# Nanobody variants against a Pseudoalteromonas protein

The starting design is a 122-residue nanobody (VHH) that sits with its CDR2 and nearby framework against helices and a loop of the target, an alpha-carbonic anhydrase domain-containing protein from Pseudoalteromonas. However plausible they look, all structures and binding effects here are computed, not measured.

Target sequence: MSNDTEHTPNNEAINLVAYINPKAAYYQNCKSAIEEIMEITRQEPGCQRFELYENTTHTQLILIERFARQSAFDLHHRQPYTQAVYRLYQDALTCPPELHFLTEA

Starting design: QVQLQESGGGLVQPGGSLRLSCAASGFTVSEYTLSWVRQAPGEGREWVSRIDAFSGMEYYADSVKGRFTIARDNVKNTLYLLMDSLKSDDTAVYYCARSDGRRLRASGLAYWGQGTQVTVSS

The two are predicted to dock like this:
């Protein structure tokens, strides 16, 4: 049963981990595309964390993100530079981006 | 209450086409990430296609890319899978599924339909 956004006030922070699984031939393209938007994303109103990691075998990219509220998350995803990364993903990933939403413990 | 009901499956010859429908109630299809997943006899579930609310992007498994199209009809509140150039390997029960978060909040499949059988018989 879902216990999230249909009842979530717009002002609650959004915390998530995103797993990005590029095809091997596209790994560096995906990494570079994300790196290119990190600074401008961090400058968005309500972006509180936007950090990129990779696993130890360098086969998976991992984003750790926090937005102050739902509207800040939505704003990030409307940006042309974010949309460009998602367009690259359409052909570059073995599966779609996997976002896992978290609550603070 | 959230409900998903698939229809449109059936028996078709190789090379044929089908359109699957997933009628949704209890939510608006344009506000959620929606997926098609299939399960062949004796196998686990295999992801087929996804359409994201938060990015507007459509994704396809490599096995169906170029042959299948995911689409939404907001007037009928229905998700579709348009399947062309069907092969025997496409034989499966097809499920539609919805994410646990609404609009611009992604992924994780929380709600599932009952499935519709597609049989591609040579």

Numbering is sequential along each chain and follows no antibody scheme. Binder Phe54, Ser55, Met57 and Glu58 lie along the target's helical surface, between His77 and Gln90. Binder Trp47, Arg50 and Tyr59 gather around target Pro96. Target Lys23 forms a salt bridge with binder Asp62 but is also near the like-charged binder Lys65. Each round modifies the baseline, meaning the best design so far.

## CDR3 away from the interface

Round 1 makes the replacement Ser107Asp, at a serine with no lasting target contact. Predicted affinity rises, and Asp107 joins the baseline. The aspartate has no steady partner on the target either, so the contacts do not explain the gain.

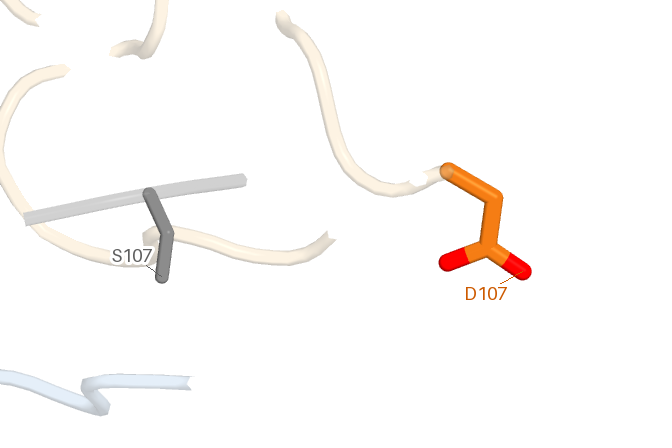
Ser107Asp with the old binder laid onto the new pose, old side chain gray and new orange; target residues, otherwise blue, are too distant to be drawn. Dashes in these pictures mark polar contacts in a single prediction; the description keeps to bonds found in a majority of the models.

## CDR2 at the target helices, and the neighboring loops

Round 2 tests Met57Tyr. In the baseline, the methionine rests against target Gln83, Tyr86, Arg87 and Gln90. The calculation strongly disfavors the replacement, and Met57 stays. The variant cannot be placed reliably on the target. A flexible methionine may follow the helix surface in a way that a rigid ring cannot.

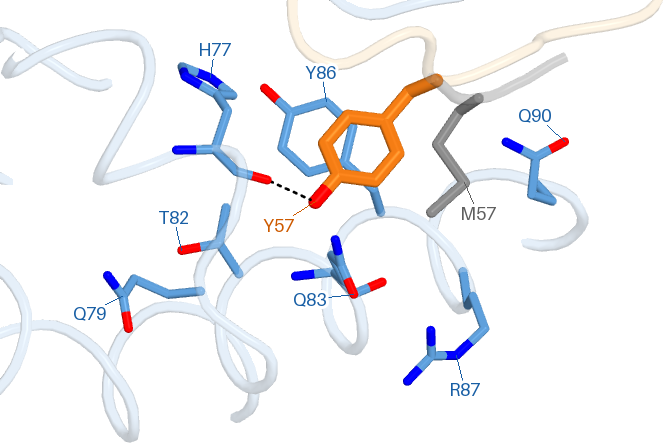
Met57Tyr, with target residues including Gln83, Tyr86, Arg87 and Gln90.

Round 3 is Ser55Thr, at a serine that touches target Tyr86 and makes a backbone hydrogen bond to target Gln83. Predicted affinity is much lower, so the baseline stands. No dependable pose emerges. Threonine adds only a methyl group, which suggests little tolerance here for branching next to the backbone.

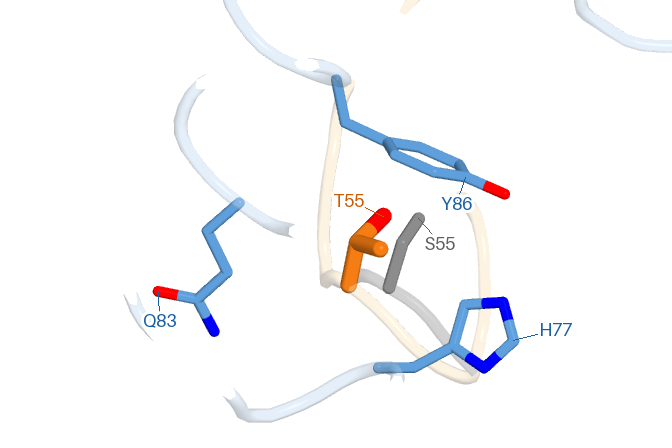
Ser55Thr beside target His77, Gln83 and Tyr86.

Round 4 combines Thr33Ser + Ser55Gly. Thr33 in CDR1 has no steady target partner, while Ser55 meets target Gln83 and Tyr86. The pair is predicted to be beneficial, and both are carried forward.

Gly55 keeps the bond to Gln83, and the target's N-terminal segment joins the interface. Binder Ser33, Ser99 and Gly101 hydrogen-bond to target Glu6, and binder Glu31 touches target His7. In exchange, binder Phe54 loses target Tyr86, and binder Met57 loses target Gln83 and Arg87. Smaller residues may let the loops settle differently, but neither replacement can be credited alone.

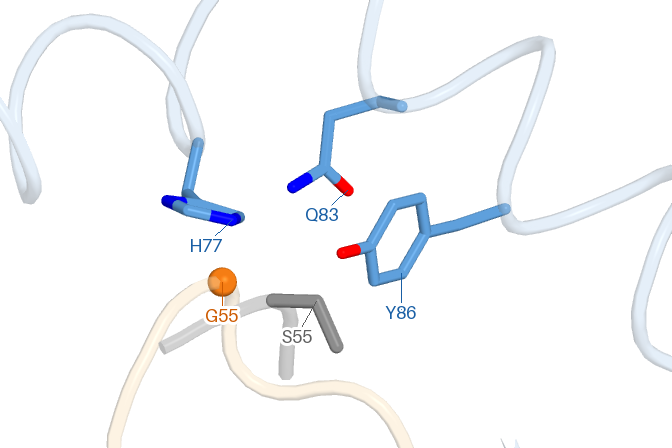
Ser55Gly beside target His77, Gln83 and Tyr86.

Round 5 tries Phe54Tyr, where the ring now lies against target Phe73, His77 and Leu99. Predicted affinity falls sharply, and Phe54 is retained. Tyr54 finds no stable contact, binder Gly55 loses its bond to target Gln83, and binder Arg102 leaves target Asp4. The added hydroxyl may be hard to accommodate in this largely nonpolar patch, given how this baseline sits.

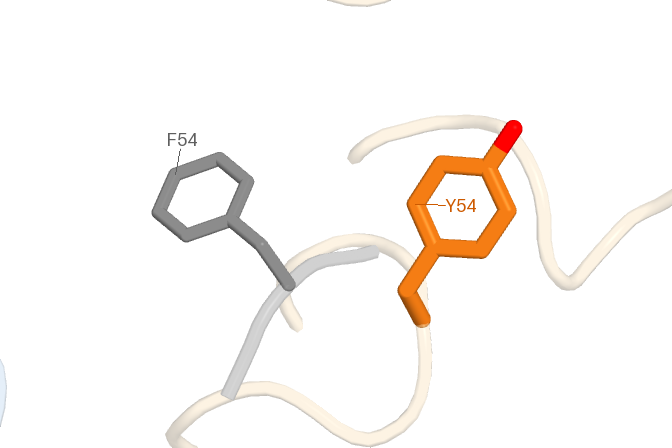
Phe54Tyr with the old binder laid onto the new pose and no target residue near enough to draw.

Round 6 applies Phe54Leu + Gly55Leu + Arg103Phe. Phe54 occupies the same patch, Gly55 bonds to target Gln83, and Arg103 leans on target His100. The variant is far inferior by the score and is set aside. Its placement is uncertain. Losing the ring at 54 and adding bulk at 55 are plausible costs, though neither can be separated from the change at 103.

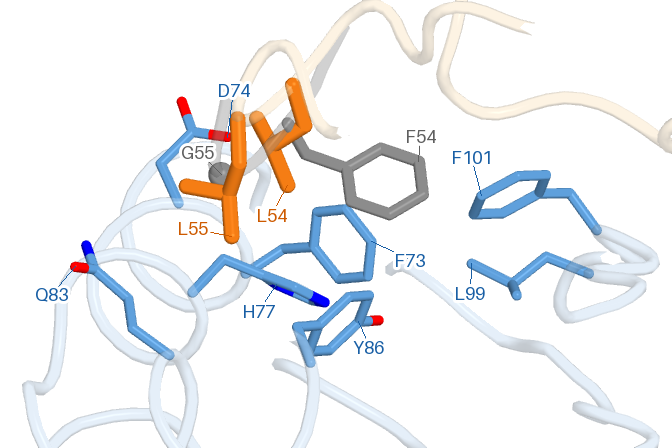
Phe54Leu + Gly55Leu, with target residues including Phe73, His77, Gln83, Tyr86 and Leu99.

In round 7, Glu31Asp + Gly55Met + Arg102Tyr alters all three CDRs. Glu31 touches target His7, Gly55 bonds to target Gln83, and Arg102 contacts target Asp4 while pairing with the backbone of target Phe101. The set is predicted to be strongly deleterious and is not kept. There is no reliable pose to interpret, but a large residue at 55 is again a suspect.

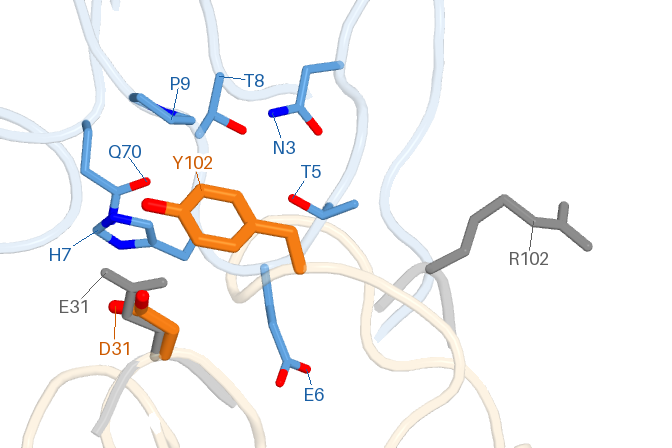
Glu31Asp + Arg102Tyr, with the variant laid onto the earlier pose near target residues including Thr5, Glu6, His7 and Gln70.

## CDR1 and CDR3 at the target's strand and N-terminus

Round 8 makes Ser33Thr + Ser99Asp + Leu104Ile. Both serines hydrogen-bond to target Glu6. Leu104 pairs with the backbone of target Leu99 and nestles against that residue and target Phe101. Predicted affinity is far lower, leaving the baseline as it is.

The binder shifts, and none of the new residues holds a target contact. Asp99 may repel Glu6, and the branched threonine and isoleucine may fit poorly, but their separate effects are unknown.

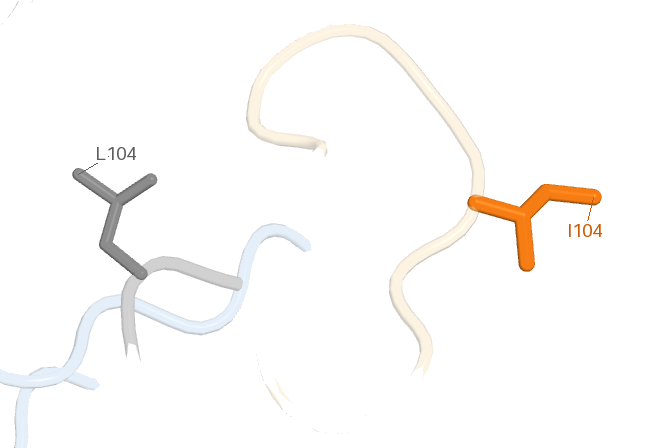
Leu104Ile with the old binder laid onto the new pose and no target residue within drawing distance.

Round 9 tests Arg105Ser, at an arginine lying against target Glu98. The calculation favors it, and Ser105 enters the baseline. The serine still touches Glu98, while binder Arg102 loses target Asp4. The arginine had no salt bridge with Glu98, so a short side chain may provide the contact with less loss of flexibility. The contacts alone do not settle the reason.

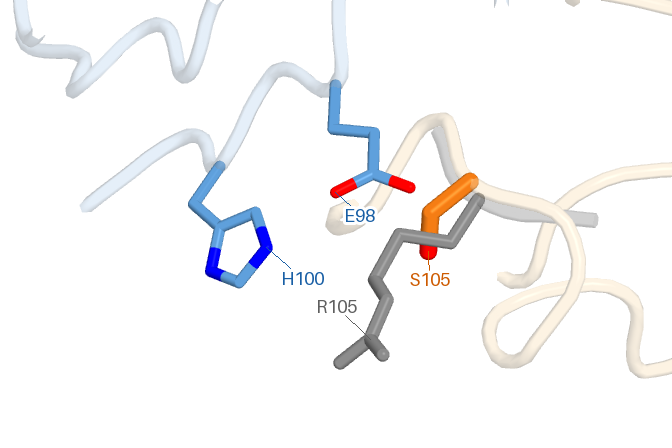
Arg105Ser beside target Glu98 and His100.

Round 10 combines Glu58Tyr + Arg98Leu + Ser99Arg in the binder. Glu58 makes a backbone hydrogen bond to target Gln90, Arg98 has no regular target partner, and Ser99 bonds to target Glu6. Predicted affinity falls steeply, and none is adopted.

Tyr58 preserves the backbone bond, but Leu98 and Arg99 do not engage the target. In the shifted pose, binder Arg50 gains target Pro96 while CDR1 loses contacts with target Glu6 and His7. Arginine may be too large for the serine's place, despite a charge that complements Glu6.

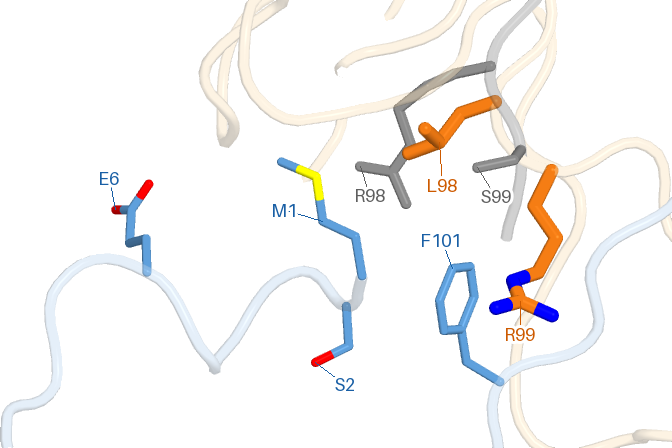
Arg98Leu + Ser99Arg with target Met1, Ser2, Glu6 and Phe101.

## The CDR2 turn

Round 11 is Gly55Asp, at the glycine whose backbone bonds to target Gln83. By the score it is greatly inferior, so Gly55 remains. The complex cannot be modelled with confidence. A carboxylate probably crowds this close approach to the helix and may be costly to shield from water.

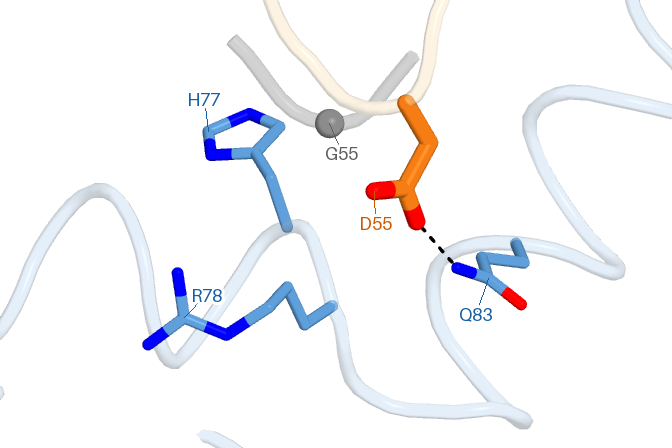
Gly55Asp beside target His77, Arg78 and Gln83.

## Backbone contacts of CDR3 and CDR1

Round 12 applies Leu104Glu + Ser105Lys. Leu104 now touches target Glu6, Leu99 and Phe101 and pairs with the Leu99 backbone, while Ser105 touches target Glu98. The pair is heavily disfavored by the calculation and is dropped.

Glu104 touches only Leu99, and the backbone pairing passes to Lys105 as the pose moves. CDR1 also loses contacts with target Glu6 and His7. A charge facing the hydrophobic Leu99 and Phe101 could make CDR3 slip along the strand, although the lysine may contribute.

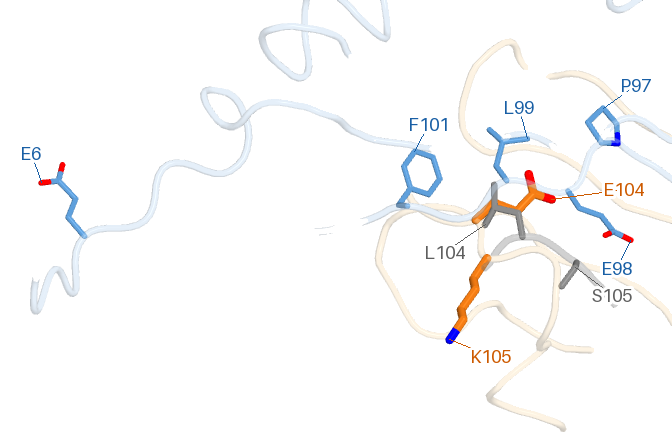
Leu104Glu + Ser105Lys with target Glu6, Pro97, Glu98, Leu99 and Phe101.

Round 13 tries Ser33Glu + Gly101Glu, replacing residues that both hydrogen-bond to target Glu6. Predicted affinity is much lower, and the baseline is unchanged. No trustworthy pose results. Two longer, acidic side chains near target Glu6 and Asp4 could bring both crowding and repulsion.

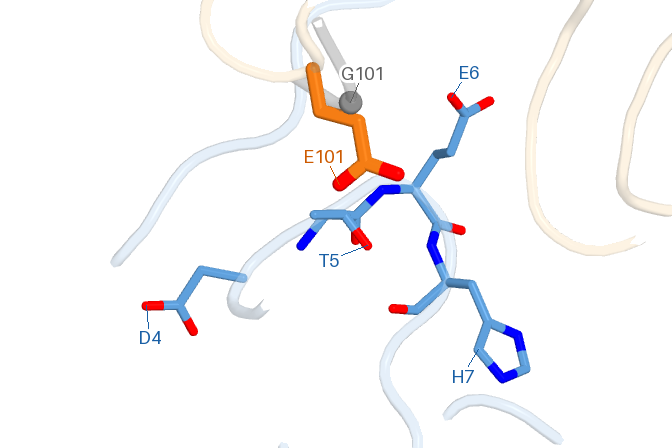
Gly101Glu, with the variant laid onto the earlier pose near target Asp4, Thr5, Glu6 and His7.

## The hydrophobic surface between helices and strand

Round 14 makes Phe54Tyr + Gly55Ser + Ala106Leu. Phe54 contacts target Phe73, His77 and Leu99, Gly55 bonds to target Gln83, and Ala106 has no persistent target contact. Predicted affinity is higher, and all three pass into the baseline.

Tyr54 and Ser55 keep their predecessors' contacts, and both reach target Tyr86. Leu106 has no steady partner. The pose shifts, bringing binder Met57 onto target Arg87 and Gln90 and binder Arg50 onto target Pro96, while CDR1 gives up contacts with target Glu6 and His7. Fuller packing on the helices may outweigh that loss. The contrast with round 5 suggests that the effect of Tyr54 depends on the surrounding sequence.

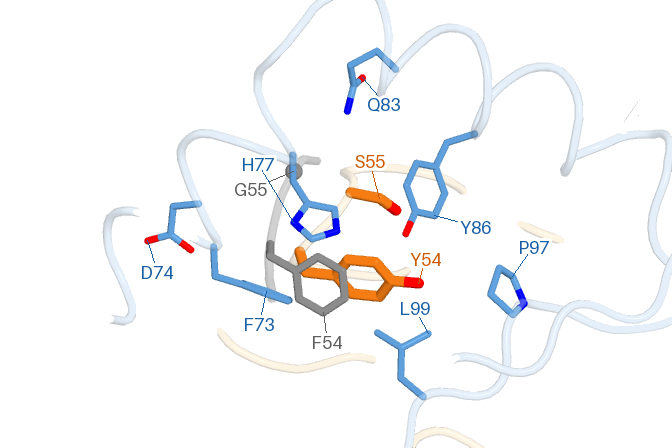
Phe54Tyr + Gly55Ser, with target residues including Phe73, His77, Gln83, Tyr86 and Leu99.

Round 15 tests Tyr54Phe, at the ring contacting target Phe73, His77, Tyr86 and Leu99. The replacement is predicted to be about neutral, and Tyr54 stays. Phenylalanine makes the same contacts, so the hydroxyl appears dispensable. The gain in round 14 therefore probably comes from Ser55, Leu106 or both.

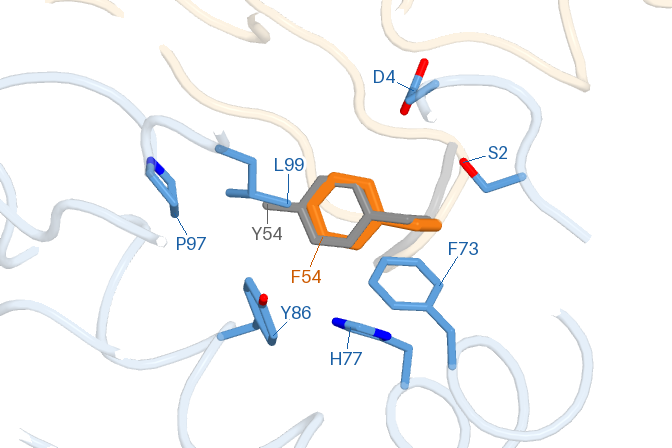
Tyr54Phe, with target residues including Phe73, His77, Tyr86 and Leu99.

Round 16 is Ser55Met, where the serine bonds to target Gln83 and touches target Tyr86. Predicted affinity falls a long way, so Ser55 is kept. The methionine instead meets target His77 and Arg78. Binder Tyr54 loses Tyr86, and binder Met57 loses target Arg87 and Gln90, as though the long side chain pries CDR2 off that helix.

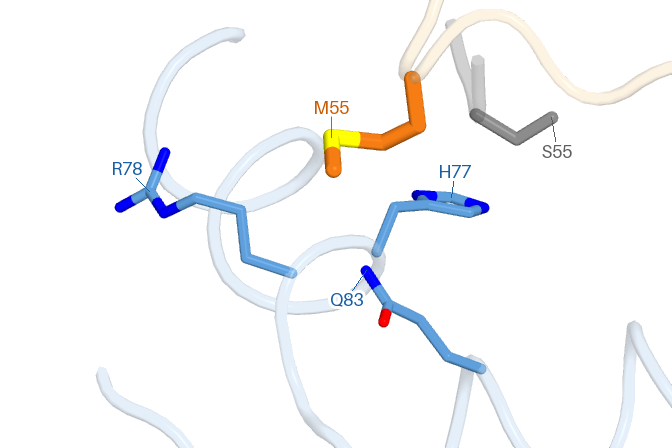
Ser55Met with the old binder laid onto the new pose, beside target His77, Arg78 and Gln83.

Round 17 tries Leu104Trp. The leucine lies against target Leu99 and Phe101 and pairs with the Leu99 backbone. This is predicted to be highly deleterious, and Leu104 remains. Tryptophan preserves those local contacts, but the pose moves and binder Tyr54 loses target Phe73, His77 and Tyr86. The larger ring seems to fit only at the expense of CDR2.

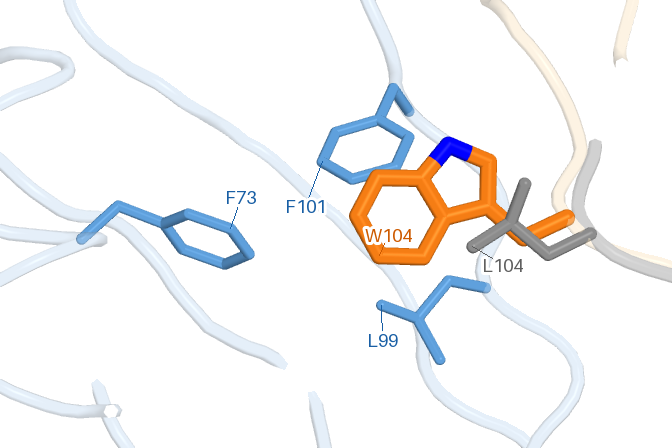
Leu104Trp beside target Phe73, Leu99 and Phe101.

## The whole interface

The best design is the round 14 variant, which differs from the start by Thr33Ser + Phe54Tyr + Arg105Ser + Ala106Leu + Ser107Asp. Its predicted affinity is far higher than the starting design's, and its interface is modelled with confidence.

Final design: QVQLQESGGGLVQPGGSLRLSCAASGFTVSEYSLSWVRQAPGEGREWVSRIDAYSGMEYYADSVKGRFTIARDNVKNTLYLLMDSLKSDDTAVYYCARSDGRRLSLDGLAYWGQGTQVTVSS

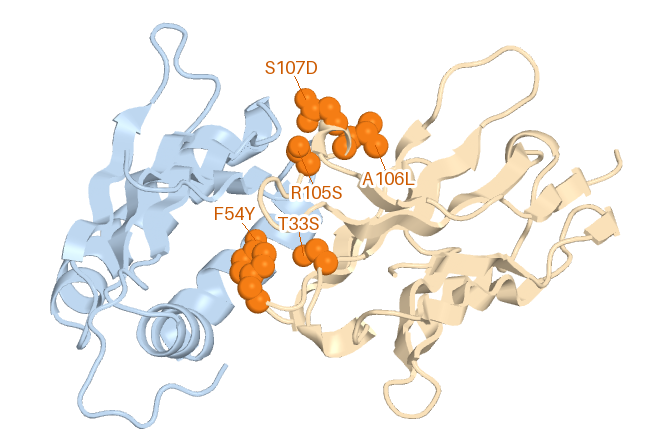
The final complex, with the target pale blue, the binder pale orange and side chains that differ from the start as orange spheres.

The predictions favor a binder that covers the target's helices with CDR2 and pairs with its strand through CDR3. Binder position 54 suits an aromatic ring against target Phe73, His77, Tyr86 and Leu99. Phenylalanine works in both backgrounds compared, and tyrosine in only one. Position 55 suits serine or glycine, with its backbone bonded to target Gln83, and position 57 prefers flexible methionine to tyrosine. Binder Trp47, Arg50 and Tyr59 around target Pro96, and the salt bridge from binder Asp62 to target Lys23, also support the modelled interface but are untested.

In CDR3, the backbones of binder Arg102 and Leu104 pair with target Phe101 and Leu99. The calculation favors a medium-sized hydrophobic leucine at 104, serine over arginine at 105 and, for no evident reason, aspartate at 107. It disfavors anything larger than serine at 55, tryptophan at 104, and combinations that put charge at 33, 99, 101 or 104. Contacts with the target's N-terminal segment appear expendable when the helices and strand are both well covered.